Q: What surface of the target does this binder cover?

A: A mostly helical patch of the bacterial ribonuclease VapC, where leucines and a valine lie among polar and charged side chains. The binder, a 68-residue minibinder, meets it with two helices. Every structure and binding effect described here is computed, not measured.

Q: These are the starting sequences.

Target: MAKWVLDASAVLALLANERGAEQVQAALGSAVISAVNLAEVLAKLSDRGATVAELRLVRTSLDIEVRSFGERAALRASTLRGTTKSFGLSIGDRACLALALEEGLPALTTDRAWSALDVGVDVRSLR

Binder: DKEEDLKEILKAFIQLLRILKARAKRAEGEEKEEVKEKIERLIAWIRQFIRKNFGDDEEIEELDALAQ

Predicted structure:
Amino acid sequence: MAKWVLDASAVLALLANERGAEQVQAALGSAVISAVNLAEVLAKLSDRGATVAELRLVRTSLDIEVRSFGERAALRASTLRGTTKSFGLSIGDRACLALALEEGLPALTTDRAWSALDVGVDVRSLR
Amino acid sequence: DKEEDLKEILKAFIQLLRILKARAKRAEGEEKEEVKEKIERLIAWIRQFIRKNFGDDEEIEELDALAQ
Repeated sequence: MAKWVLDASAVLALLANERGAEQVQAALGSAVISAVNLAEVLAKLSDRGATVAELRLVRTSLDIEVRSFGERAALRASTLRGTTKSFGLSIGDRACLALALEEGLPALTTDRAWSALDVGVDVRSLR
Repeated sequence: DKEEDLKEILKAFIQLLRILKARAKRAEGEEKEEVKEKIERLIAWIRQFIRKNFGDDEEIEELDALAQ
């Protein structure tokens, strides 16, 4: 049963063994991620020169369940835009929050500013 | 810097290996065997990645420890 939603920053901190990595690792077996956030993680590695085969290896080695980003998620993410506009959140950030709302789960992120969001998501900042 | 970017990719692979090793310690039965196979494949990929990008004689101490 899932207990956490991860944003891209949390997964990247895990992979870089940065501050918060141990907390993310402890969450992996019970974590979900939006496909949008997974795409962001893989894009960052691709920008560094990772091949398609290496990106697939990263994906298959991560023990995270991936949720598709469909019409329901898109609508929920769009309703968040008004209340999050002043924070400068990306579509990926709103996809993460939308998933957390849909699942009724807390979100893990490295972004301390998320703690000030009033969107009905329990946010746990790794910073 | 291309070399620095490749080192970041290697760091990610080593971290994934560390994560899988921890999972294998807690796993049982079929799951444990599946994780062990992933570990074996990941080790092989990391060694190939090192040889390809850093040379045949480049050594990473943590990799050798995790491979045991």

Each candidate changes the template, meaning the best binder so far. Does I9E+L16Q leave predicted binding intact?

A: No, it badly impairs it, and no reliable pose emerges. In the template's first helix, I9 touches target R48, G49 and A50, while L16 nestles among target L15, V58, S61 and L62. Polar replacements probably suit these largely nonpolar contacts poorly.

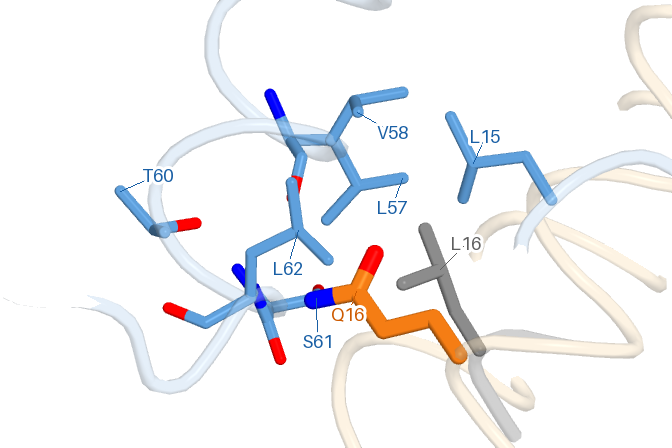
L16Q, laid onto the earlier pose near target L15, V58 and L62, with the old side chain gray, the new orange and target residues blue. Each close-up shows one of several predicted models, with close polar atoms joined by dashes; the discussion ignores those that don't recur across predictions.

Q: Does D5E+R18K+L20I cost us anything in predicted binding?

A: Yes, a great deal. Binder position 5 still touches target R48, position 18 loses a faint contact with target N17, and I20 sits closer against target S61. Binder E8 even gains a salt bridge to target R48, so the contacts don't explain the drop.

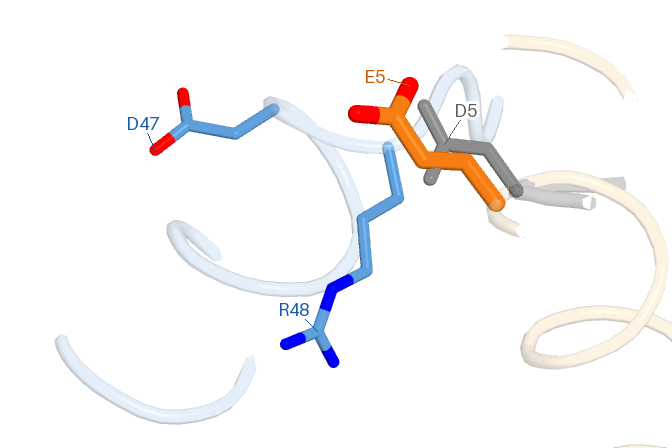
D5E beside target D47 and R48.

Q: Is L16H+L20S+R23Q bad news for binding?

A: Yes, predicted binding suffers heavily, and the binder cannot be placed reliably. Two first-helix leucines turn polar, and binder R23 is no longer there to form its salt bridge with target D63. Any of these could contribute.

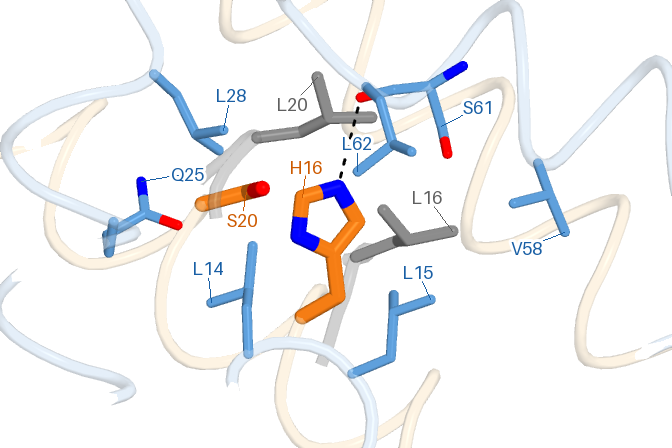
L16H+L20S near target L15, V58, S61 and L62.

Q: I need a binder at least as good as the template. Does K11I+A12R+Q15F clear that bar?

A: No, it is predicted to fall far short, with no dependable pose. In the template, K11 touches target A16, A12 grazes target L15, and Q15 hydrogen-bonds to the backbone of target L14. Phenylalanine cannot make that bond, and arginine may crowd the alanine's spot.

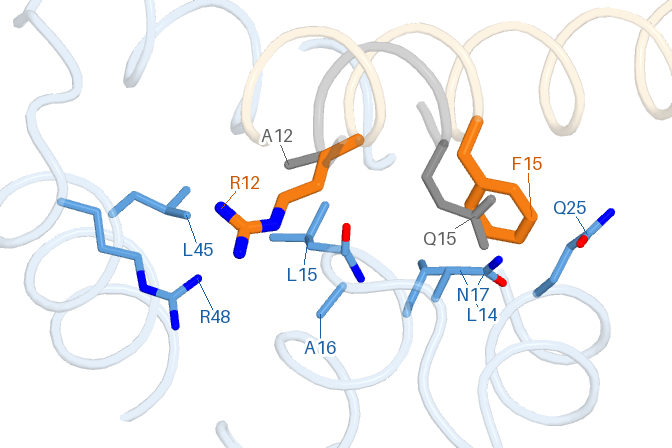
Q15F+A12R near target L14, L15, A16 and N17.

Q: Does F13G+Q15S+L16Y+R23N hurt or help?

A: It hurts predicted binding severely, leaving the pose uncertain. Glycine removes the ring that rests against target E54, L57 and V58, and tends to weaken a helix. The other changes alter three more contacting side chains, so blame cannot be assigned.

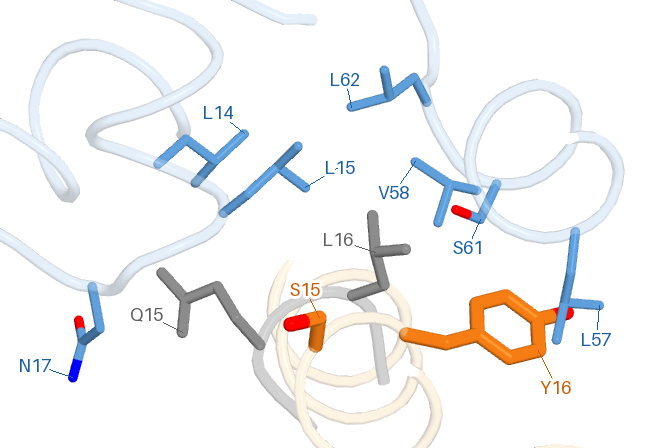
L16Y+Q15S near target L14, L15, V58 and L62.

Q: Briefly, what is the expected effect of L6F+R18K+L42E?

A: Much diminished binding. Binder F6 reaches target G49, and K18 only brushes target Q25. On the second helix, E42 keeps the contact with target L57 and adds a hydrogen bond to target S61. Holding a charge against a leucine may cost more than that bond returns.

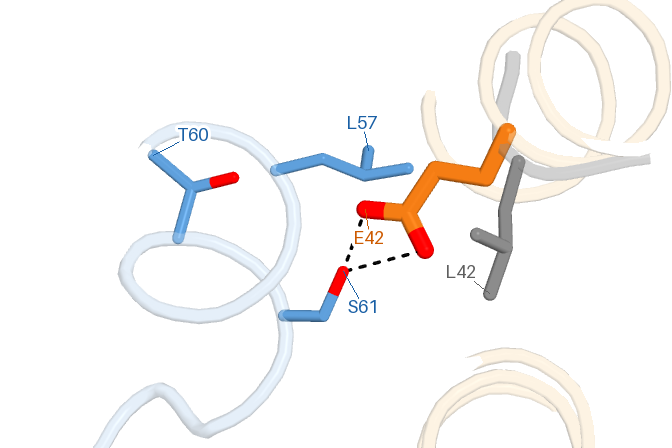
L42E beside target L57, T60 and S61.

Q: Does I9V+W45I+F49H+D57S leave binding intact?

A: Yes, it improves predicted binding, and this candidate becomes the template. Binder V9 keeps target R48 and A50 but lets go of G49. I45 lies against target E54 and L57, where tryptophan touched A53 and L57. H49 adds a hydrogen bond to target E54 that phenylalanine cannot offer, a plausible contributor. Binder S57, in a loop, makes no lasting contact.

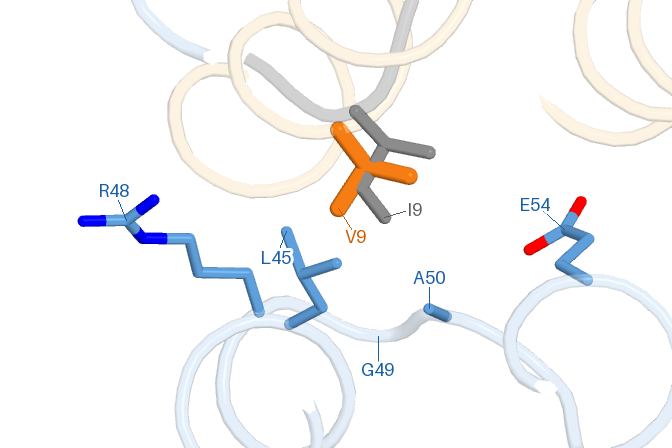
I9V near target R48, G49 and A50.

Q: Does F13Y+L42A cost us anything?

A: No, it gains predicted binding and becomes the template. Binder Y13 keeps the ring's contacts with target E54 and V58 and adds a hydrogen bond to E54. A42 still touches target L57, suggesting that a small side chain suffices there. Either change could be responsible.

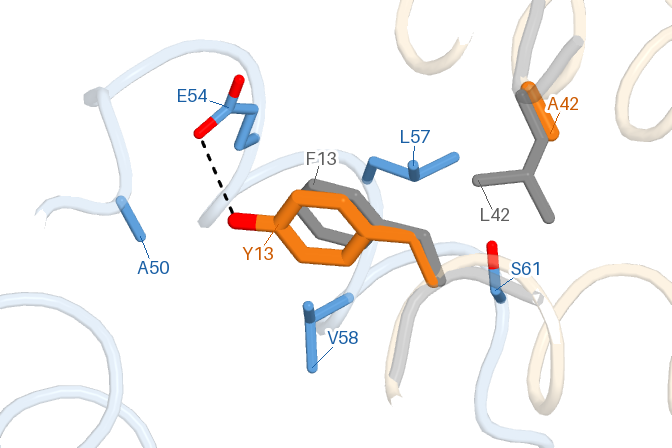
F13Y+L42A near target E54, L57 and V58.

Q: Is Q15R+I19L bad news for binding?

A: No, the prediction is roughly neutral, and the template stays. Binder R15 touches target L14 and L15 but gives up the backbone hydrogen bond. L19 keeps target L14 and Q25 and adds L28. The loss and gain may offset each other, or both may be minor.

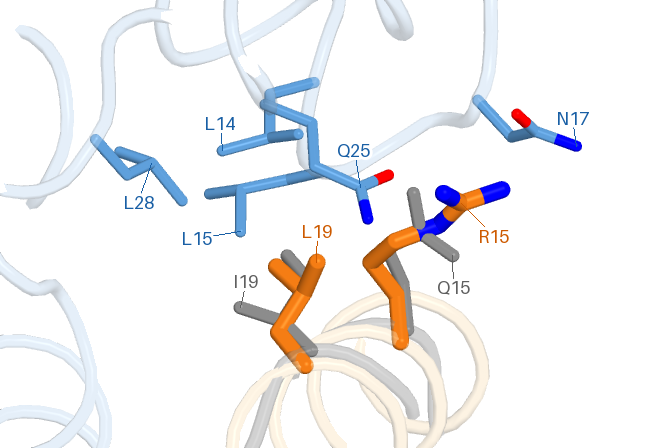
Q15R+I19L near target L14, L15, Q25 and L28.

Q: Does L6E+K38R+H49F at least match the template?

A: No, it is predicted to fall well short. Binder R38 preserves the lysine's hydrogen bond to the backbone of target T60. However, E6 loses target G49, and F49 touches target E54 without bonding to it. That fits a useful role for H49, without isolating it.

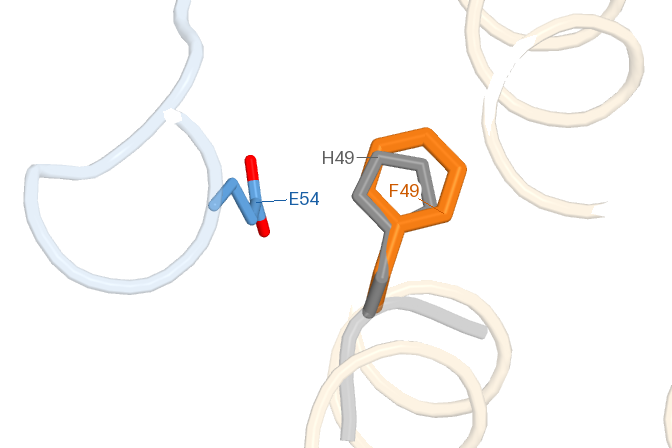
H49F beside target E54.

Q: Does E4D+Y13M+K38H hurt or help?

A: It helps in the prediction, and this is the new template. Binder H38 lies against target T60 and S61 and hydrogen-bonds to both, where lysine bonded only to the T60 backbone. M13 touches target E54 and L57, giving up tyrosine's hydrogen bond and its contact with target V58. Position 4 stays off the target. The salt bridge from binder R23 to target D63 disappears, so it seems dispensable.

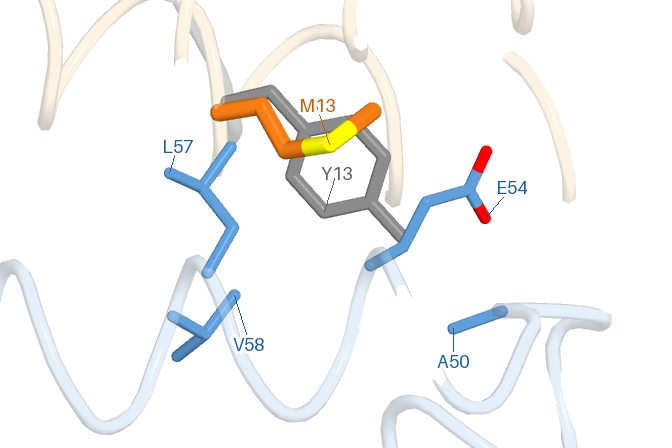
Y13M near target E54, L57 and V58.

Q: What is the expected effect of E8Y+K11H+A42P?

A: Diminished binding. Binder Y8 adds target L45 to its contact with R48, but H11 loses the lysine's hydrogen bond to the backbone of target A16. P42 still touches target L57, yet proline may distort the second helix, which would explain why binder H38 loses both hydrogen bonds.

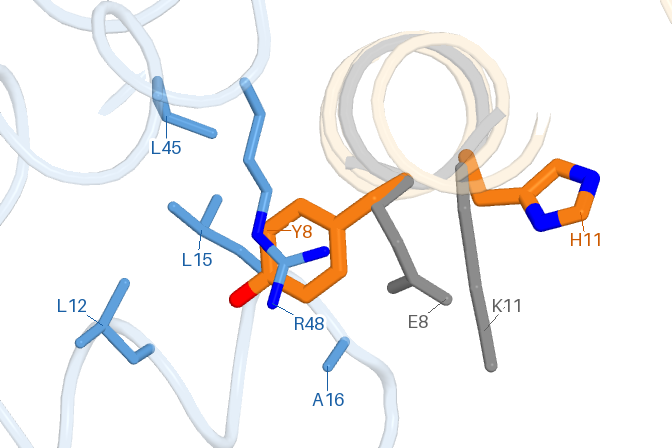
E8Y+K11H near target L15, A16, L45 and R48.

Q: Does L6F+M13K+H49Y+K52Y leave binding intact?

A: No, predicted binding is greatly impaired. Binder K13 forms a salt bridge with target E54 but leaves L57, while F6, Y49 and Y52 have no lasting contact. The pose shifts, and binder D5 and V9 come away from target R48. The new charge pair evidently cannot compensate.

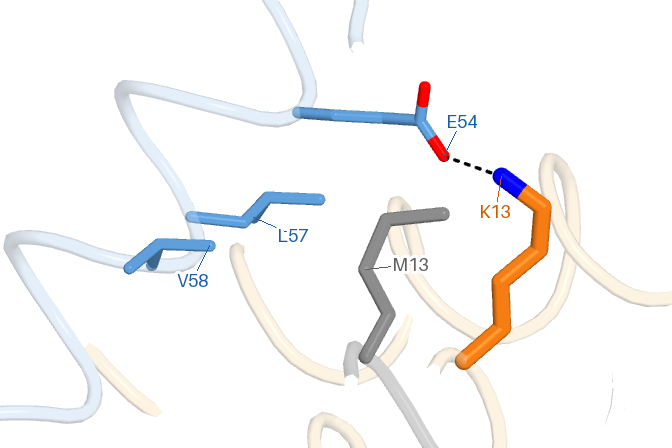
M13K near target E54, L57 and V58.

Q: Does A12P+L16M+I19R cost us anything?

A: Yes, much of the predicted binding is lost, along with any trustworthy pose. Proline may disrupt the first helix beside target L15, and arginine brings charge to where I19 meets target L14, Q25 and L28. Methionine is a milder change, and its own effect is hidden.

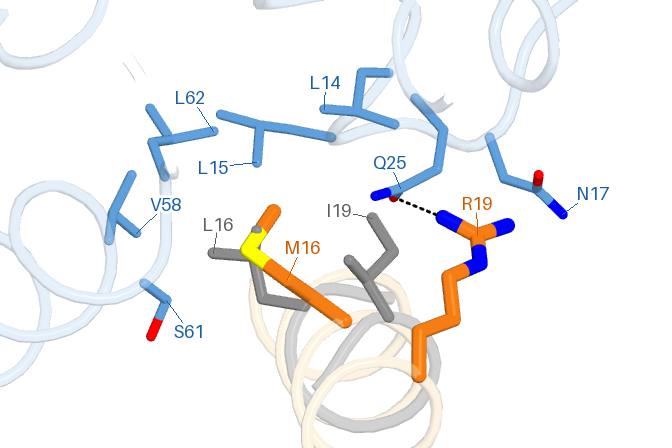
L16M+I19R near target L14, L15, Q25 and L62.

Q: Is L20F+H38L+I45K bad news for binding?

A: Yes, predicted binding suffers badly. Binder F20 settles against target S61, but L38 loses all the histidine's contacts with target T60 and S61. K45 touches target A53 and L57 and leaves E54. Lost hydrogen bonds and a charge beside nonpolar residues are both likely costs.

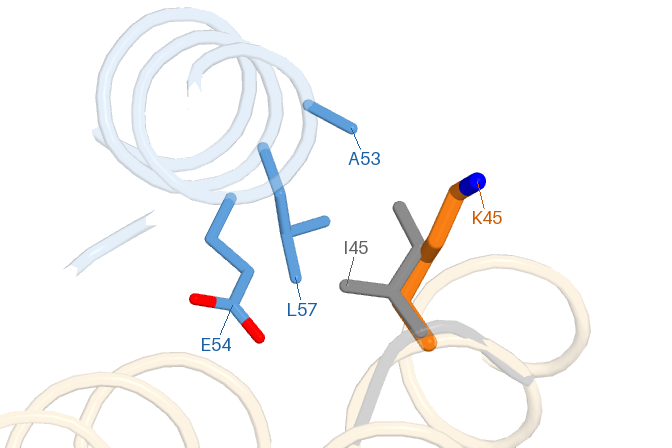
I45K near target A53, E54 and L57.

Q: Does A12M+M13K at least match the template?

A: No, it is predicted to fall far below it. Binder M12 trades target L15 for A16 and L45, and K13 again pairs with target E54 while losing L57. Binder L6, V9 and K11 each lose a contact, perhaps because the bulkier residue at 12 nudges the helix.

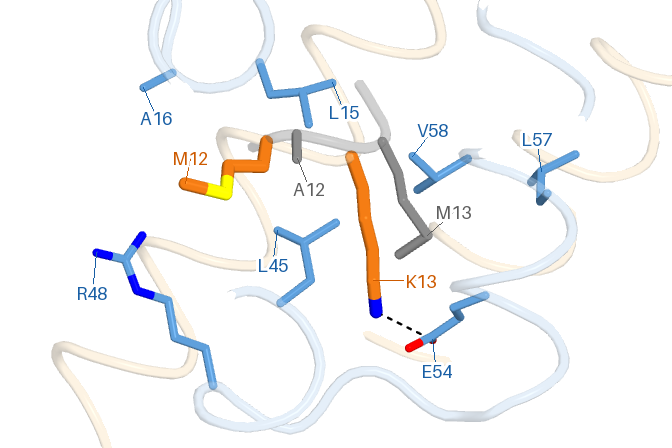
A12M+M13K near target L15, L45, E54 and L57.

Q: Does K11N+I19W+R23H+H38S hurt or help?

A: It hurts predicted binding. Binder W19 leaves target L14 and spreads across Q25, L28, S61, L62 and D63. Meanwhile N11 loses the bond to target A16, and neither H23 nor S38 holds on to the target. The broader contact apparently does not repay those losses.

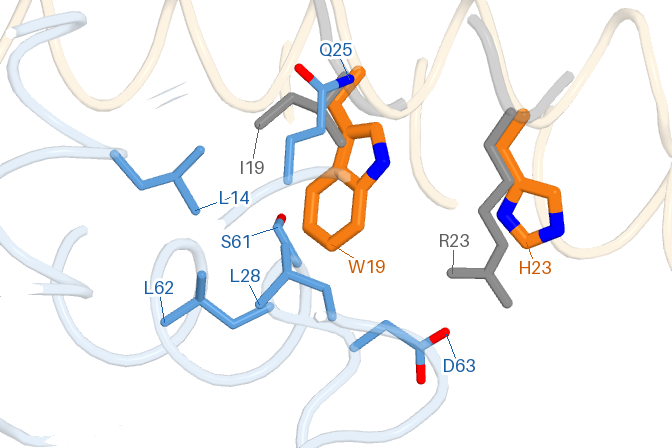
I19W+R23H near target Q25, L28, L62 and D63.

Q: What is the expected effect of L6Q+E8D+M13H+I19W?

A: Weaker binding. Binder Q6 adds a hydrogen bond to the backbone of target G49, D8 keeps target R48, and W19 spreads as before. H13 touches target E54 but not L57. That lost nonpolar contact, or W19 leaving target L14, may outweigh the gains.

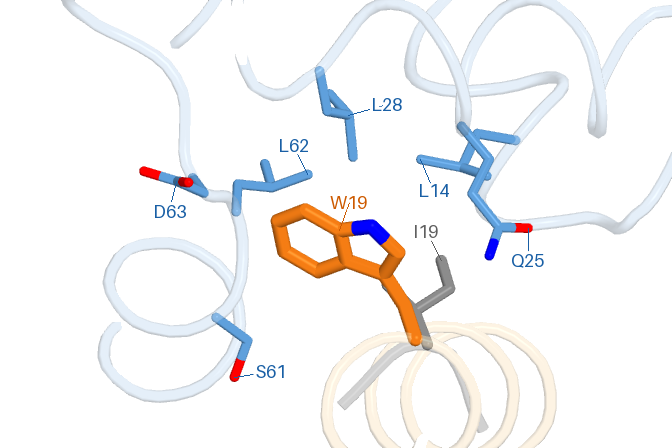
I19W near target L14, Q25, L28 and L62.

Q: Does E8W+A12W+I45R leave binding intact?

A: No, predicted binding falls sharply, although contacts multiply. Binder W8 reaches target L45 and R48, W12 spans target L15, L45, A50, E54 and V58, and R45 touches target A53, E54 and L57. Binder L6 loses target G49 and V9 loses target R48, suggesting that the added bulk displaces the first helix.

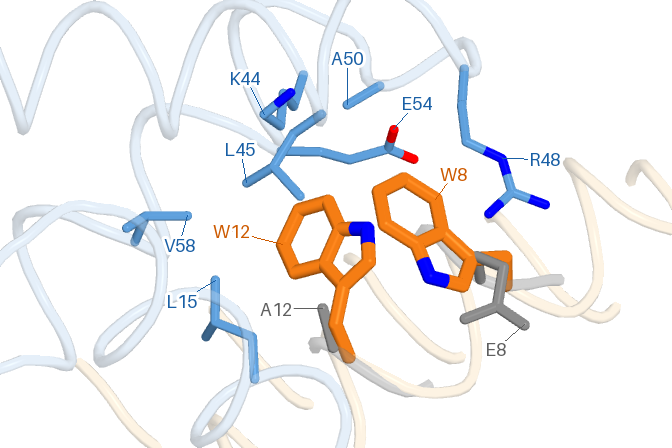
A12W+E8W near target L15, L45, R48 and V58.

Q: Which design comes out best overall?

A: The template established by E4D+Y13M+K38H. Relative to the start it carries E4D+I9V+F13M+K38H+L42A+W45I+F49H+D57S, and it is predicted to bind far better, with a confidently modelled interface.

Final binder: DKEDDLKEVLKAMIQLLRILKARAKRAEGEEKEEVKEHIERAIAIIRQHIRKNFGDSEEIEELDALAQ

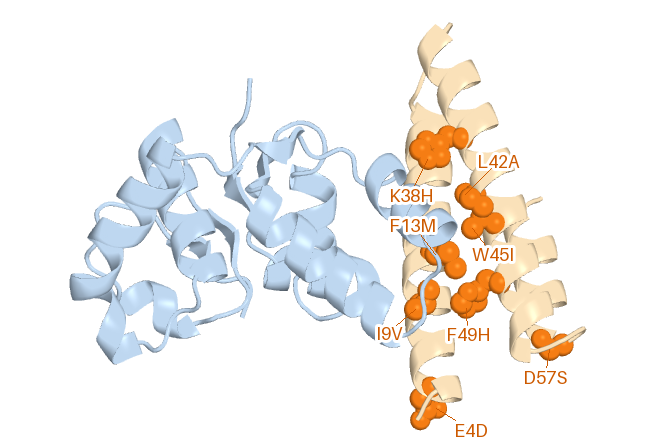
The final complex, with the target pale blue, the binder pale orange and side chains that differ from the start as orange spheres.

Q: What does this target want from a binder?

A: The predictions favor a nonpolar first-helix face: valine at 9 by target R48 and A50, alanine at 12 against target L15, leucine at 16 among target L15, V58 and L62, and isoleucine or leucine at 19 by target L14 and L28. Position 13 does well with methionine or tyrosine beside target E54. The second helix does well with alanine at 42 and isoleucine at 45, both against target L57.

Around that core they favor hydrogen bonds, from binder H38 to target T60 and S61, H49 to target E54, and K11 to the backbone of target A16. Binder Q15 bonds to the backbone of target L14, though a candidate with arginine there holds level.

They disfavor replacing binder L16, bulk at 12, proline in either helix, and charge at 9, 13, 19, 42 or 45. Extra contacts or salt bridges alone do not signal better predicted binding. Because the changes all come in groups, each preference for a single position remains an inference.